# Fitting a minibinder to nucleoside diphosphate kinase

The binder covers a surface of nucleoside diphosphate kinase where aromatic and aliphatic side chains, mostly from helices, lie beside polar loops and several charged residues. It is an 80-residue minibinder that lays its first helix across this surface, with helices 2 and 3 touching the edges.

Target sequence: MRLEKSLVLIKPDAVERNLIGKILEVYEGAGLKIKAMEMKQINKEFAEKHYEEHRDKQFFNSLIKYITRSPLVALILEGEDAINKIRSLNGATNPEKAEFGTIRRRFALSGTENSVHASDSIESAEKEIKLWFPKVFYEEICG

Starting binder: EDDDEDEDEDEQQIVENLMIMLANIALDGSSRNSEVKKEDIDEIEEVIDEAEGKLSPEDMQEIKDEVEAFREELDEKEDD

Folding the sequences together gives this model.
Amino acid sequence: MRLEKSLVLIKPDAVERNLIGKILEVYEGAGLKIKAMEMKQINKEFAEKHYEEHRDKQFFNSLIKYITRSPLVALILEGEDAINKIRSLNGATNPEKAEFGTIRRRFALSGTENSVHASDSIESAEKEIKLWFPKVFYEEICG
Amino acid sequence: EDDDEDEDEDEQQIVENLMIMLANIALDGSSRNSEVKKEDIDEIEEVIDEAEGKLSPEDMQEIKDEVEAFREELDEKEDD
């Protein structure tokens, strides 16, 4: 298998609860490498670019409000089969159905405040990395 | 009549939570490796039904329409 990169977010609900370290421990413990890490509070315009494919969904505005309410941590994680591996480590969307040991089973508050995001495909990861970490993306392409 | 604002905030919060829950299901879903199950959507519909009487008919319909649209989207992604 080839090394993959995924864009991962530790969402505002987890950052507010001081869970950054505990969540990073899960990813690094599974052998994933942190290639970039940034804590920031994004504005509405940035969030709208990130979720642009959902612009016509009725949940769009609610999603924007949620992700912009307080700081989050954005990551590039790298590893073999990272796209699927990270999503398995995150667990099911609803923490009550997430498997034991997953981040959401351990830390998420609800299906609404579910603590983490991870890119769902290699294509999504490339698009999201370009948006969130343009310097890293540019160095890979042009360097 | 001075409690209308408080009930509106509670109703608005319920709608917001349900919409974000739907959003998270959509964000985690993919056409091939989706861990999203129709059971997750059924749970949301149960919460919507239990909120009957706490939500306006307009808000109830808005959420139901979004859930149905998402079900249709999932069916298309799981097509053979």

Every structure and outcome here comes from computation, and none from experiment. Replacements are always in the binder, and each trial is built on the running best and compared with it.

## Helix 1 and the surface beneath it

Problem: Trial 1 is N24Y+E39K+D40G. The binder's Asn24 hydrogen-bonds to the target's Lys11 and the backbone of Gly111 and Thr112. Its Asp40 forms a salt bridge with the target's Lys97, which Glu39 only grazes. How does the design respond?

Solution: It ranks lower, and its position on the target is uncertain. Tyrosine probably cannot reproduce the compact amide's bonds, though removing two acids near Lys97 may also matter.

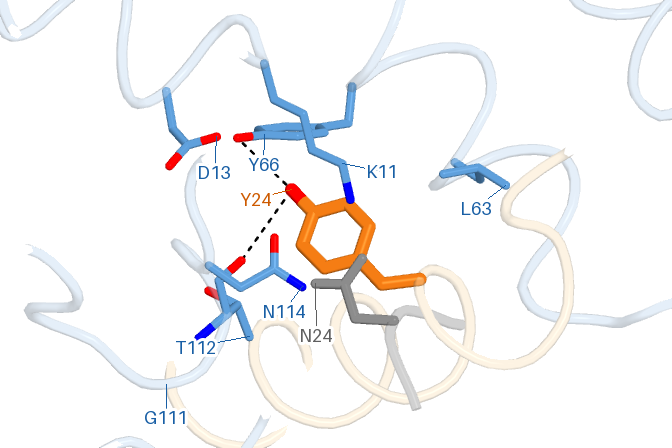
N24Y near the target's Lys11, Gly111, Thr112 and Asn114, with the old side chain gray, the new one orange and target residues blue. In every panel, a dashed line is a polar contact in that particular model; the text goes by what most predictions agree on, which may be fewer bonds.

Problem: In trial 2, E16Q+A26L+E66Q, the binder's Glu16 starts out hydrogen-bonded to the target's Ser62, Ala26 against its Phe59, and Glu66 bonded to its Gln58 backbone. What do two amides and a leucine do?

Solution: A weaker binder is expected, and no reliable complex emerges. Leucine may crowd Phe59, or the lost charges may count.

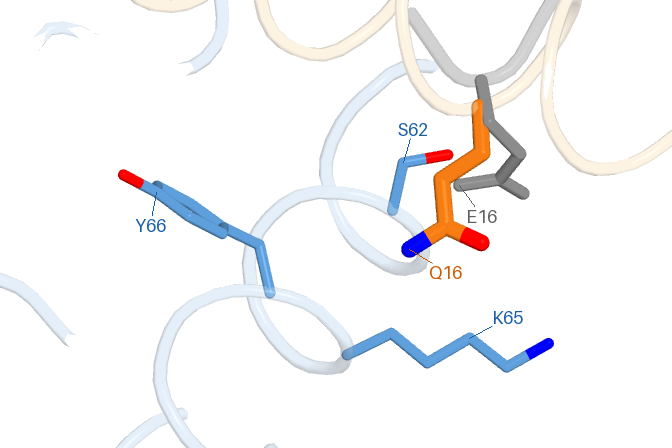
E16Q beside the target's Ser62, Lys65 and Tyr66.

Problem: Trial 3 makes I20V+M21F+V36Q. The binder's Ile20 rests on the target's Ser62, Tyr66 and Thr112, and Met21 on Gly111 and Thr112, while Val36 has no lasting contact. What happens when one side chain shrinks and its neighbor becomes aromatic?

Solution: The design ranks higher and becomes the running best. Val20 keeps all three partners, Phe21 lies on the target's Asn94 and Gly111, and Gln36 stays free. The binder's Glu16 leaves Ser62. A flat ring plausibly suits the exposed backbone at Gly111, but the credit belongs to the set.

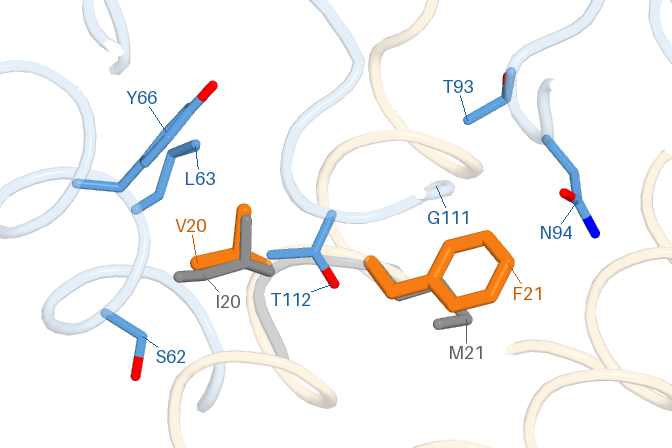
I20V+M21F among the target's Ser62, Tyr66, Asn94, Gly111 and Thr112.

Problem: Trial 4, V20W+N24F+L27Q, changes the binder's Val20 by the target's Tyr66, Asn24 by its Lys11, and Leu27, which contacts its Tyr51, His54 and Leu63. How does this face of the helix take them?

Solution: The variant ranks far lower, with no dependable placement. Two large rings may overfill the space, while phenylalanine gives up hydrogen bonds and glutamine brings polarity to a largely hydrophobic patch.

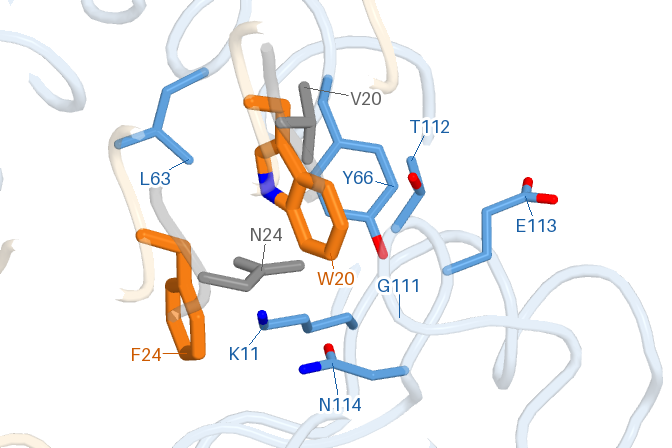
V20W+N24F laid onto the earlier pose, near the target's Lys11, Tyr66 and Thr112.

Problem: Trial 5 is A23L+D28N+E66F. The binder's Ala23 sits against the target's Phe59 and Leu63, Asp28 bonds to Thr93 and pairs with Arg104, and Glu66 leans on Gln58. What follows from more bulk and less charge?

Solution: Affinity is expected to fall sharply, and the binding mode is unresolved. Leucine may not fit where a methyl group did, and asparagine cannot form the salt bridge.

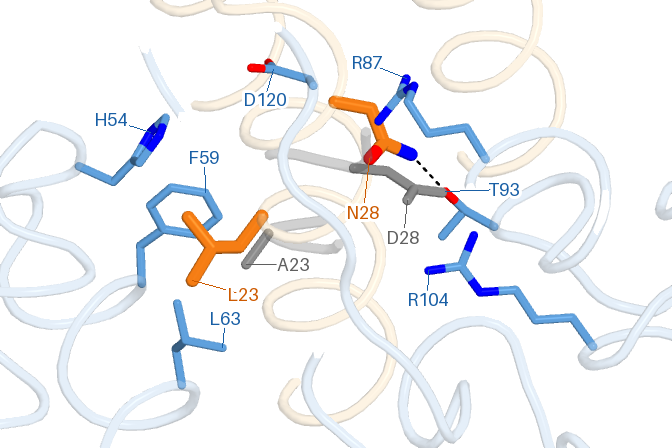
A23L+D28N with the target's Phe59, Leu63, Thr93 and Arg104.

Problem: Trial 6 tries L18F+L27I. The binder's Leu18 makes no regular contact, while Leu27 meets the target's Tyr51, His54 and Leu63. Does the position of a branch matter?

Solution: The ranking is essentially unchanged, so the running best stays. Ile27 keeps the same partners and Phe18 gains none, suggesting that either aliphatic isomer fits at 27.

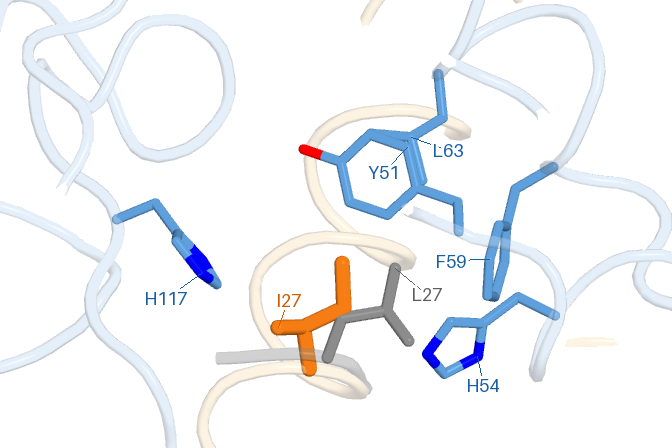
L27I against the target's Tyr51, His54 and Leu63.

Problem: Trial 7 brings E16F+V20L+S30E. The binder's Glu16 now pairs with the target's Lys65, Val20 touches Ser62, Tyr66 and Thr112, and Ser30 brushes Arg87. Which way does the design move?

Solution: It ranks lower and cannot be placed with confidence. Phenylalanine forfeits the salt bridge, and leucine may suit position 20 less well than the beta-branched valine and isoleucine.

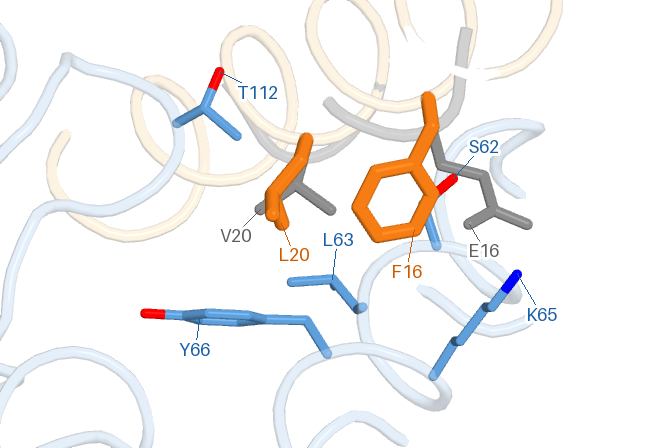
E16F+V20L near the target's Ser62, Lys65, Tyr66 and Thr112.

## The charged rim and the polar loops

Problem: Trial 8, D40E+E43L, moves to helix 2. Here the binder's Asp40 has no settled partner, and Glu43 forms a salt bridge with the target's Lys97. What is the effect?

Solution: The pair is expected to reduce affinity, and leaves the pose in doubt. Leucine cannot pair with lysine, which seems a likelier cause than the longer acid at 40.

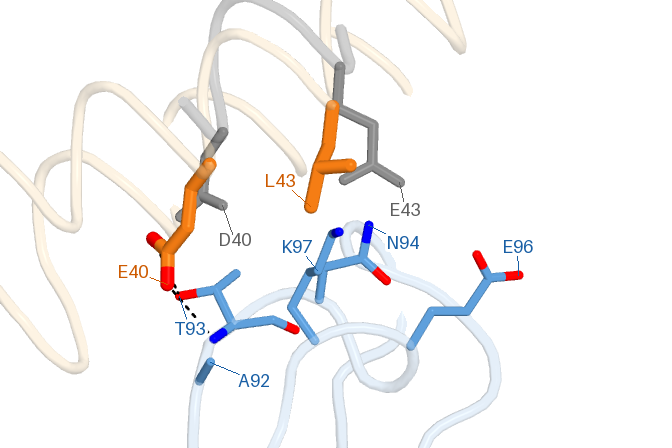
D40E+E43L beside the target's Thr93, Asn94 and Lys97.

Problem: Trial 9 is S30K+R32E. The binder's Ser30 just reaches the target's Arg87, and Arg32, in the following loop, holds no target residue. Does rearranging these charges register?

Solution: A stronger binder is expected, and both replacements are carried forward. Neither new side chain makes a persistent contact in this model, so the contacts leave the gain unexplained.

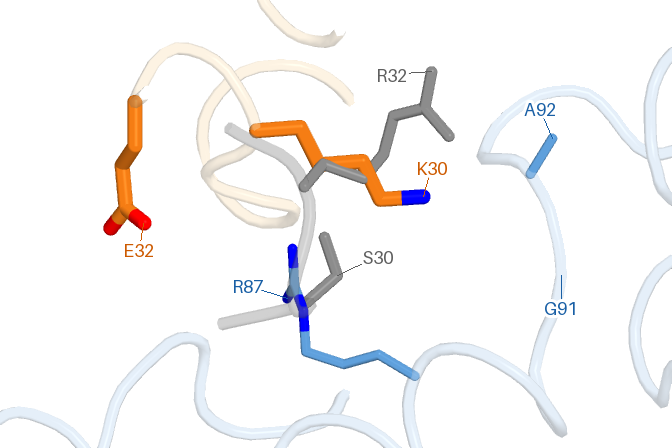
S30K+R32E near the target's Arg87, Gly91 and Ala92, with the old binder laid onto the new pose.

Problem: Trial 10 applies D28Y+E73I. The binder's Asp28 hydrogen-bonds to the target's Thr93 and pairs with Arg104, and its backbone bonds to Arg87. Glu73 pairs with the target's Lys57. How do uncharged side chains fare here?

Solution: The design ranks much lower. Tyr28 retains only the backbone bond, Ile73 loses touch with the target, and the binder's Asn24 drops a bond to the target's Asn114. Losing two salt bridges together probably explains much of this.

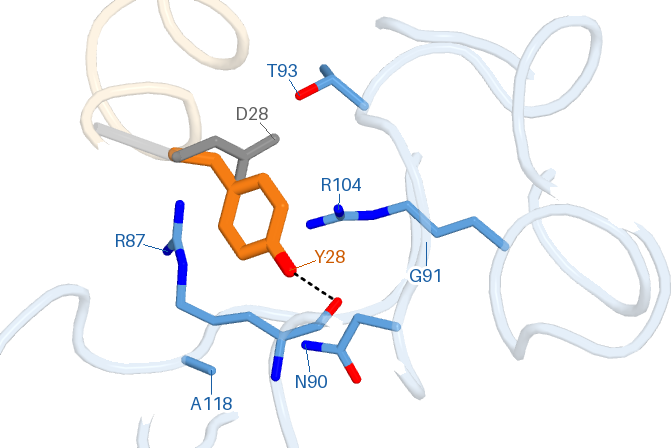
D28Y among the target's Arg87, Thr93 and Arg104.

## Around the target's Phe59 and Thr112

Problem: Trial 11 combines F21V+A23P+E66D. The binder's Phe21 covers the target's Asn94 and Gly111, Ala23 touches Phe59 and Leu63, and Glu66 touches Gln58. What does this set do?

Solution: A much weaker binder is expected, with no trustworthy pose. Proline lacks the backbone hydrogen that a helix needs and may kink helix 1, while valine covers less surface than phenylalanine.

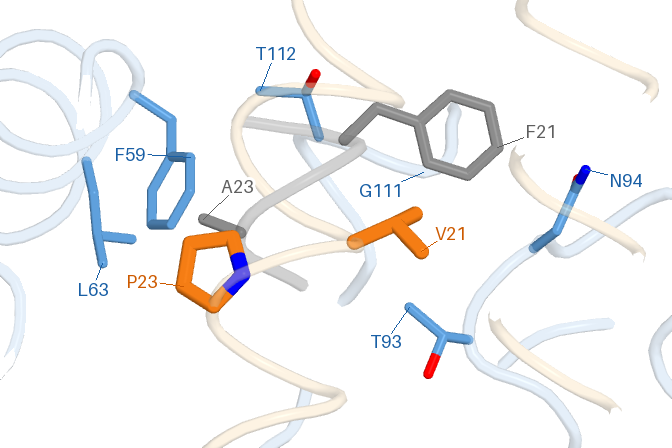
F21V+A23P near the target's Phe59, Leu63, Asn94 and Gly111.

Problem: Trial 12 is V20A+A23E. The binder's Val20 lies against the target's Ser62, Tyr66 and Thr112, and Ala23 against Phe59 and Leu63. What comes of shrinking one and enlarging the other?

Solution: This variant ranks far lower and finds no clear seat on the target. Glutamate would press a charge against hydrophobic residues, and alanine may leave a gap. Every replacement so far at 23 has accompanied a large loss, which suggests a tight fit.

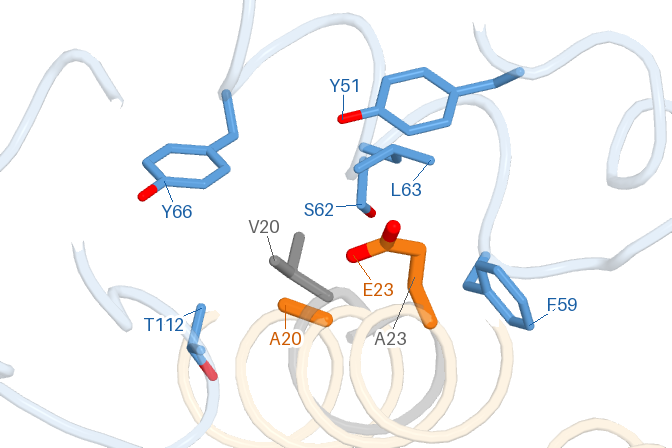
V20A+A23E with the target's Phe59, Leu63, Tyr66 and Thr112.

Problem: Trial 13 makes A26P+L27F+E66R. The binder's Ala26 contacts the target's Phe59, Leu27 its Tyr51, His54 and Leu63, and Glu66 its Gln58. How does the interface respond?

Solution: The set is expected to reduce affinity greatly, and the docking is uncertain. Proline may distort the helix, phenylalanine may be too wide, and arginine could be repelled by the target's Lys57.

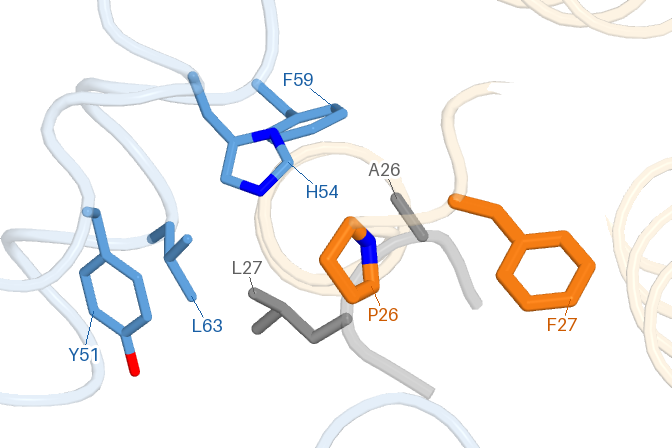
A26P+L27F laid onto the earlier pose, beside the target's Tyr51, His54, Phe59 and Leu63.

Problem: Trial 14 is N24D+E43V. The binder's Asn24 hydrogen-bonds to the target's Lys11, Asn114 and the backbone of Gly111 and Thr112. Glu43 now bonds to the target's Thr93. Can an acid stand in for an amide?

Solution: Alongside valine at 43, it ranks far lower, without a convincing complex. Aspartate matches asparagine in shape but cannot donate hydrogen bonds to backbone carbonyls, a plausible cost. Valine also gives up the bond to Thr93.

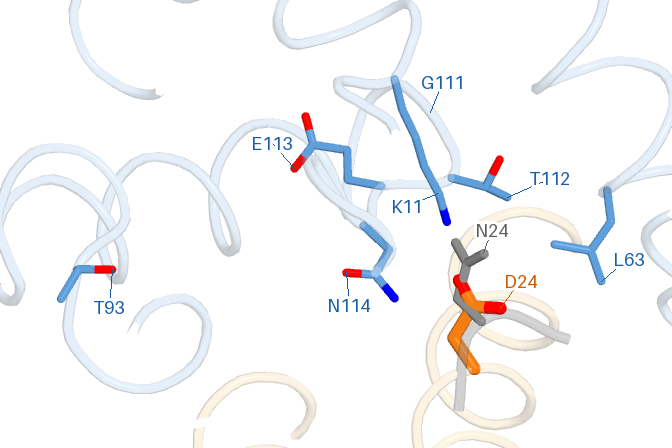
N24D among the target's Lys11, Gly111, Thr112 and Asn114.

## Helices 2 and 3 and their neighbors on helix 1

Problem: Trial 15 tries G29A+E43I+E73A. The binder's Gly29 has no stable contact, Glu43 bonds to the target's Thr93, and Glu73 pairs with its Lys57. What do three nonpolar side chains bring?

Solution: A weaker binder is expected. Ala29 only skims the target's Arg87, while Ile43 and Ala73 hold nothing. Two polar contacts are lost for little return, the likely cause.

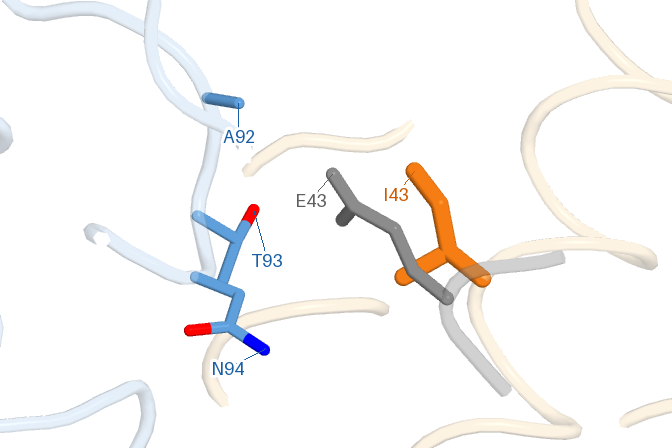
E43I beside the target's Ala92, Thr93 and Asn94.

Problem: Trial 16 is E46Y+E66D+E73D. The binder's Glu46 pairs with the target's Lys97, Glu66 rests on Gln58, and Glu73 pairs with Lys57. What if one acid goes and two are shortened?

Solution: The design ranks about level and is not kept. Asp66 still meets Gln58, Asp73 hardly reaches Lys57, and Tyr46 makes no lasting contact. The binder's Glu39 takes over the salt bridge to Lys97, perhaps compensating. E66D now looks an unlikely culprit in trial 11.

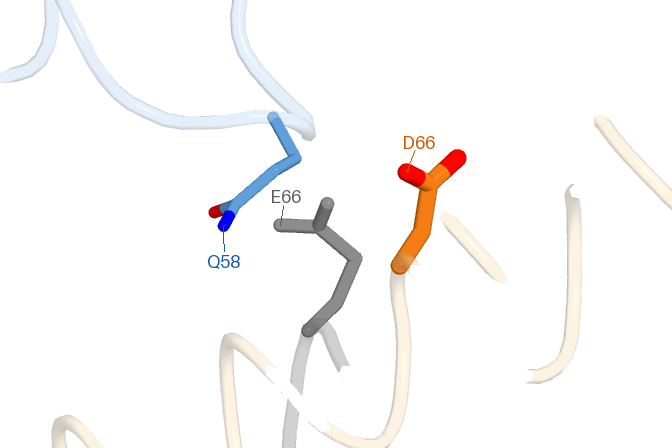
E66D next to the target's Gln58.

Problem: Trial 17, E9A+F70V, replaces two binder residues that have no regular contact with the target. What difference can they make?

Solution: They are expected to enhance affinity, and give a new running best. Val70 now touches the target's Phe59, while Ala9 stays clear. Elsewhere the binder's Asp40 replaces Glu46 at the target's Lys97, and its Asn24 loses Asn114. The smaller side chain may let helix 3 settle against Phe59, though E9A could contribute.

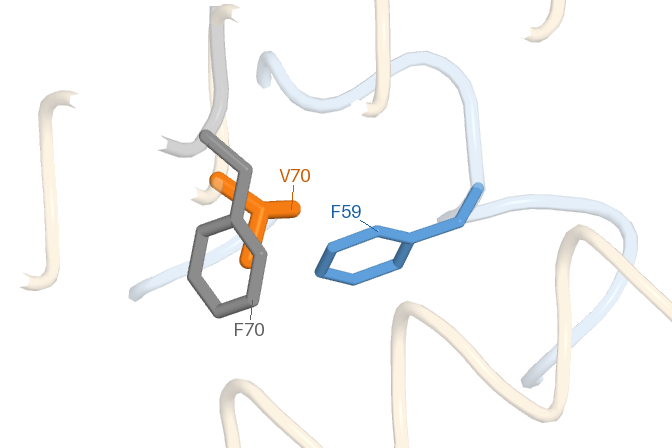
F70V beside the target's Phe59.

Problem: Trial 18 makes L27I+A51N+I63V. The binder's Leu27 now touches the target's Tyr51 and Leu63, while the binder's Ala51 and Ile63 have no steady partners there. How does isoleucine do in this company?

Solution: The design ranks higher, and all three replacements are kept. Ile27 adds the target's His54, and Asn51 and Val63 remain uninvolved. The binder's Phe21 gains the target's Thr112 and its Ser31 gains Asp120, though Asp40 loses Lys97. Since L27I brought no gain in trial 6, the benefit may depend on the surrounding changes.

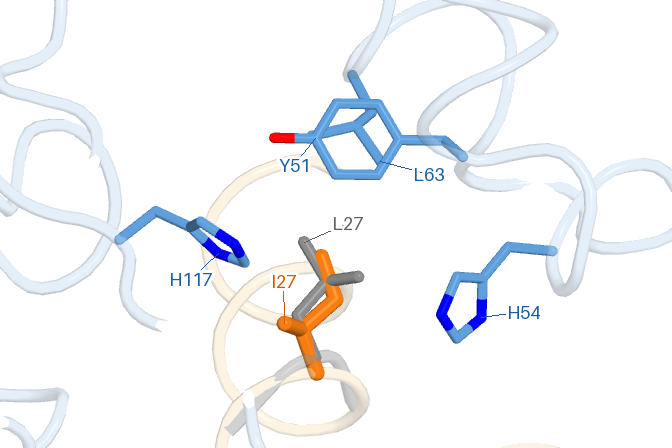
L27I with the target's Tyr51, His54 and Leu63.

Problem: Trial 19 is N17S+E39D+M60K. The binder's Asn17 lies on the target's Thr112, with a backbone hydrogen bond to it, while Glu39 and Met60 make no sustained contact. What does a hydroxyl at 17 change?

Solution: With its two companions, it ranks lower and is dropped. Ser17 adds a hydrogen bond to Thr112 but loses the packing, and Asp39 and Lys60 stay unengaged. The binder's Asp28 trades the target's Thr93 for Asn114, and Ser31 leaves Asp120. The lost packing may outweigh the new bond.

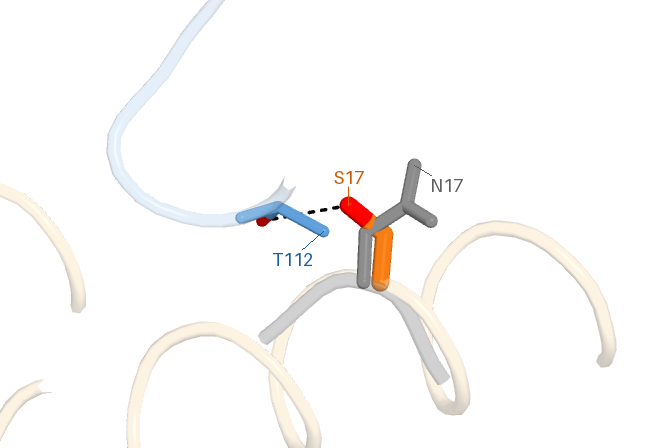
N17S next to the target's Thr112.

## The whole interface

The best design comes from trial 18 and carries E9A+I20V+M21F+L27I+S30K+R32E+V36Q+A51N+I63V+F70V. It ranks far higher than the start, and its interface is predicted with confidence. In this model the binder's Lys30 forms salt bridges with the target's Glu53 and Asp120, a possible reason for the gain in trial 9.

Final binder: EDDDEDEDADEQQIVENLMVFLANIAIDGKSENSEQKKEDIDEIEEVIDENEGKLSPEDMQEVKDEVEAVREELDEKEDD

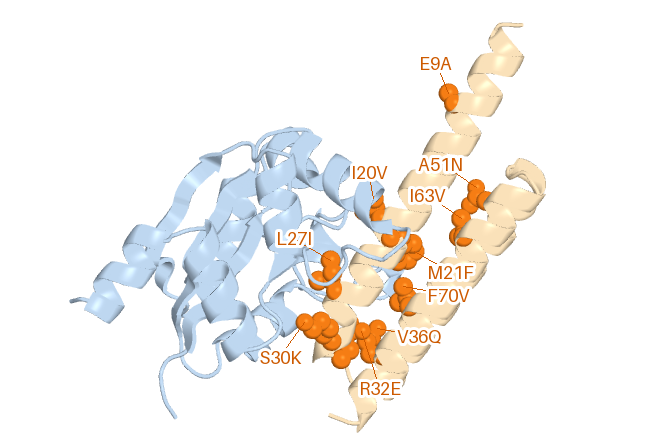
The final complex, with the target pale blue, the binder pale orange and side chains that differ from the start as orange spheres.

Because replacements came in groups, the preferences of single positions are inferences. On helix 1, the predictions favor closely fitted hydrophobic side chains: a beta-branched residue at 20 by the target's Tyr66, phenylalanine at 21 over its Gly111, alanines at 23 and 26 against its Phe59, and isoleucine or leucine at 27 by its Tyr51 and Leu63. Valine at 70 on helix 3 adds to the cover of Phe59.

Among the binder's polar residues, they favor Asn17 on the target's Thr112, Asn24 between its Lys11 and loop backbone, Asp28 facing its Arg104, and Lys30 near its Glu53 and Asp120. Acids at binder positions 16, 43, 66 and 73 suit the lysine-rich rim.

The predictions disfavor proline within helix 1, bulk or charge at 23, large rings at 20, 24 or 27, an acid at 24, and nonpolar replacements for the acids that reach the target's lysines and arginines.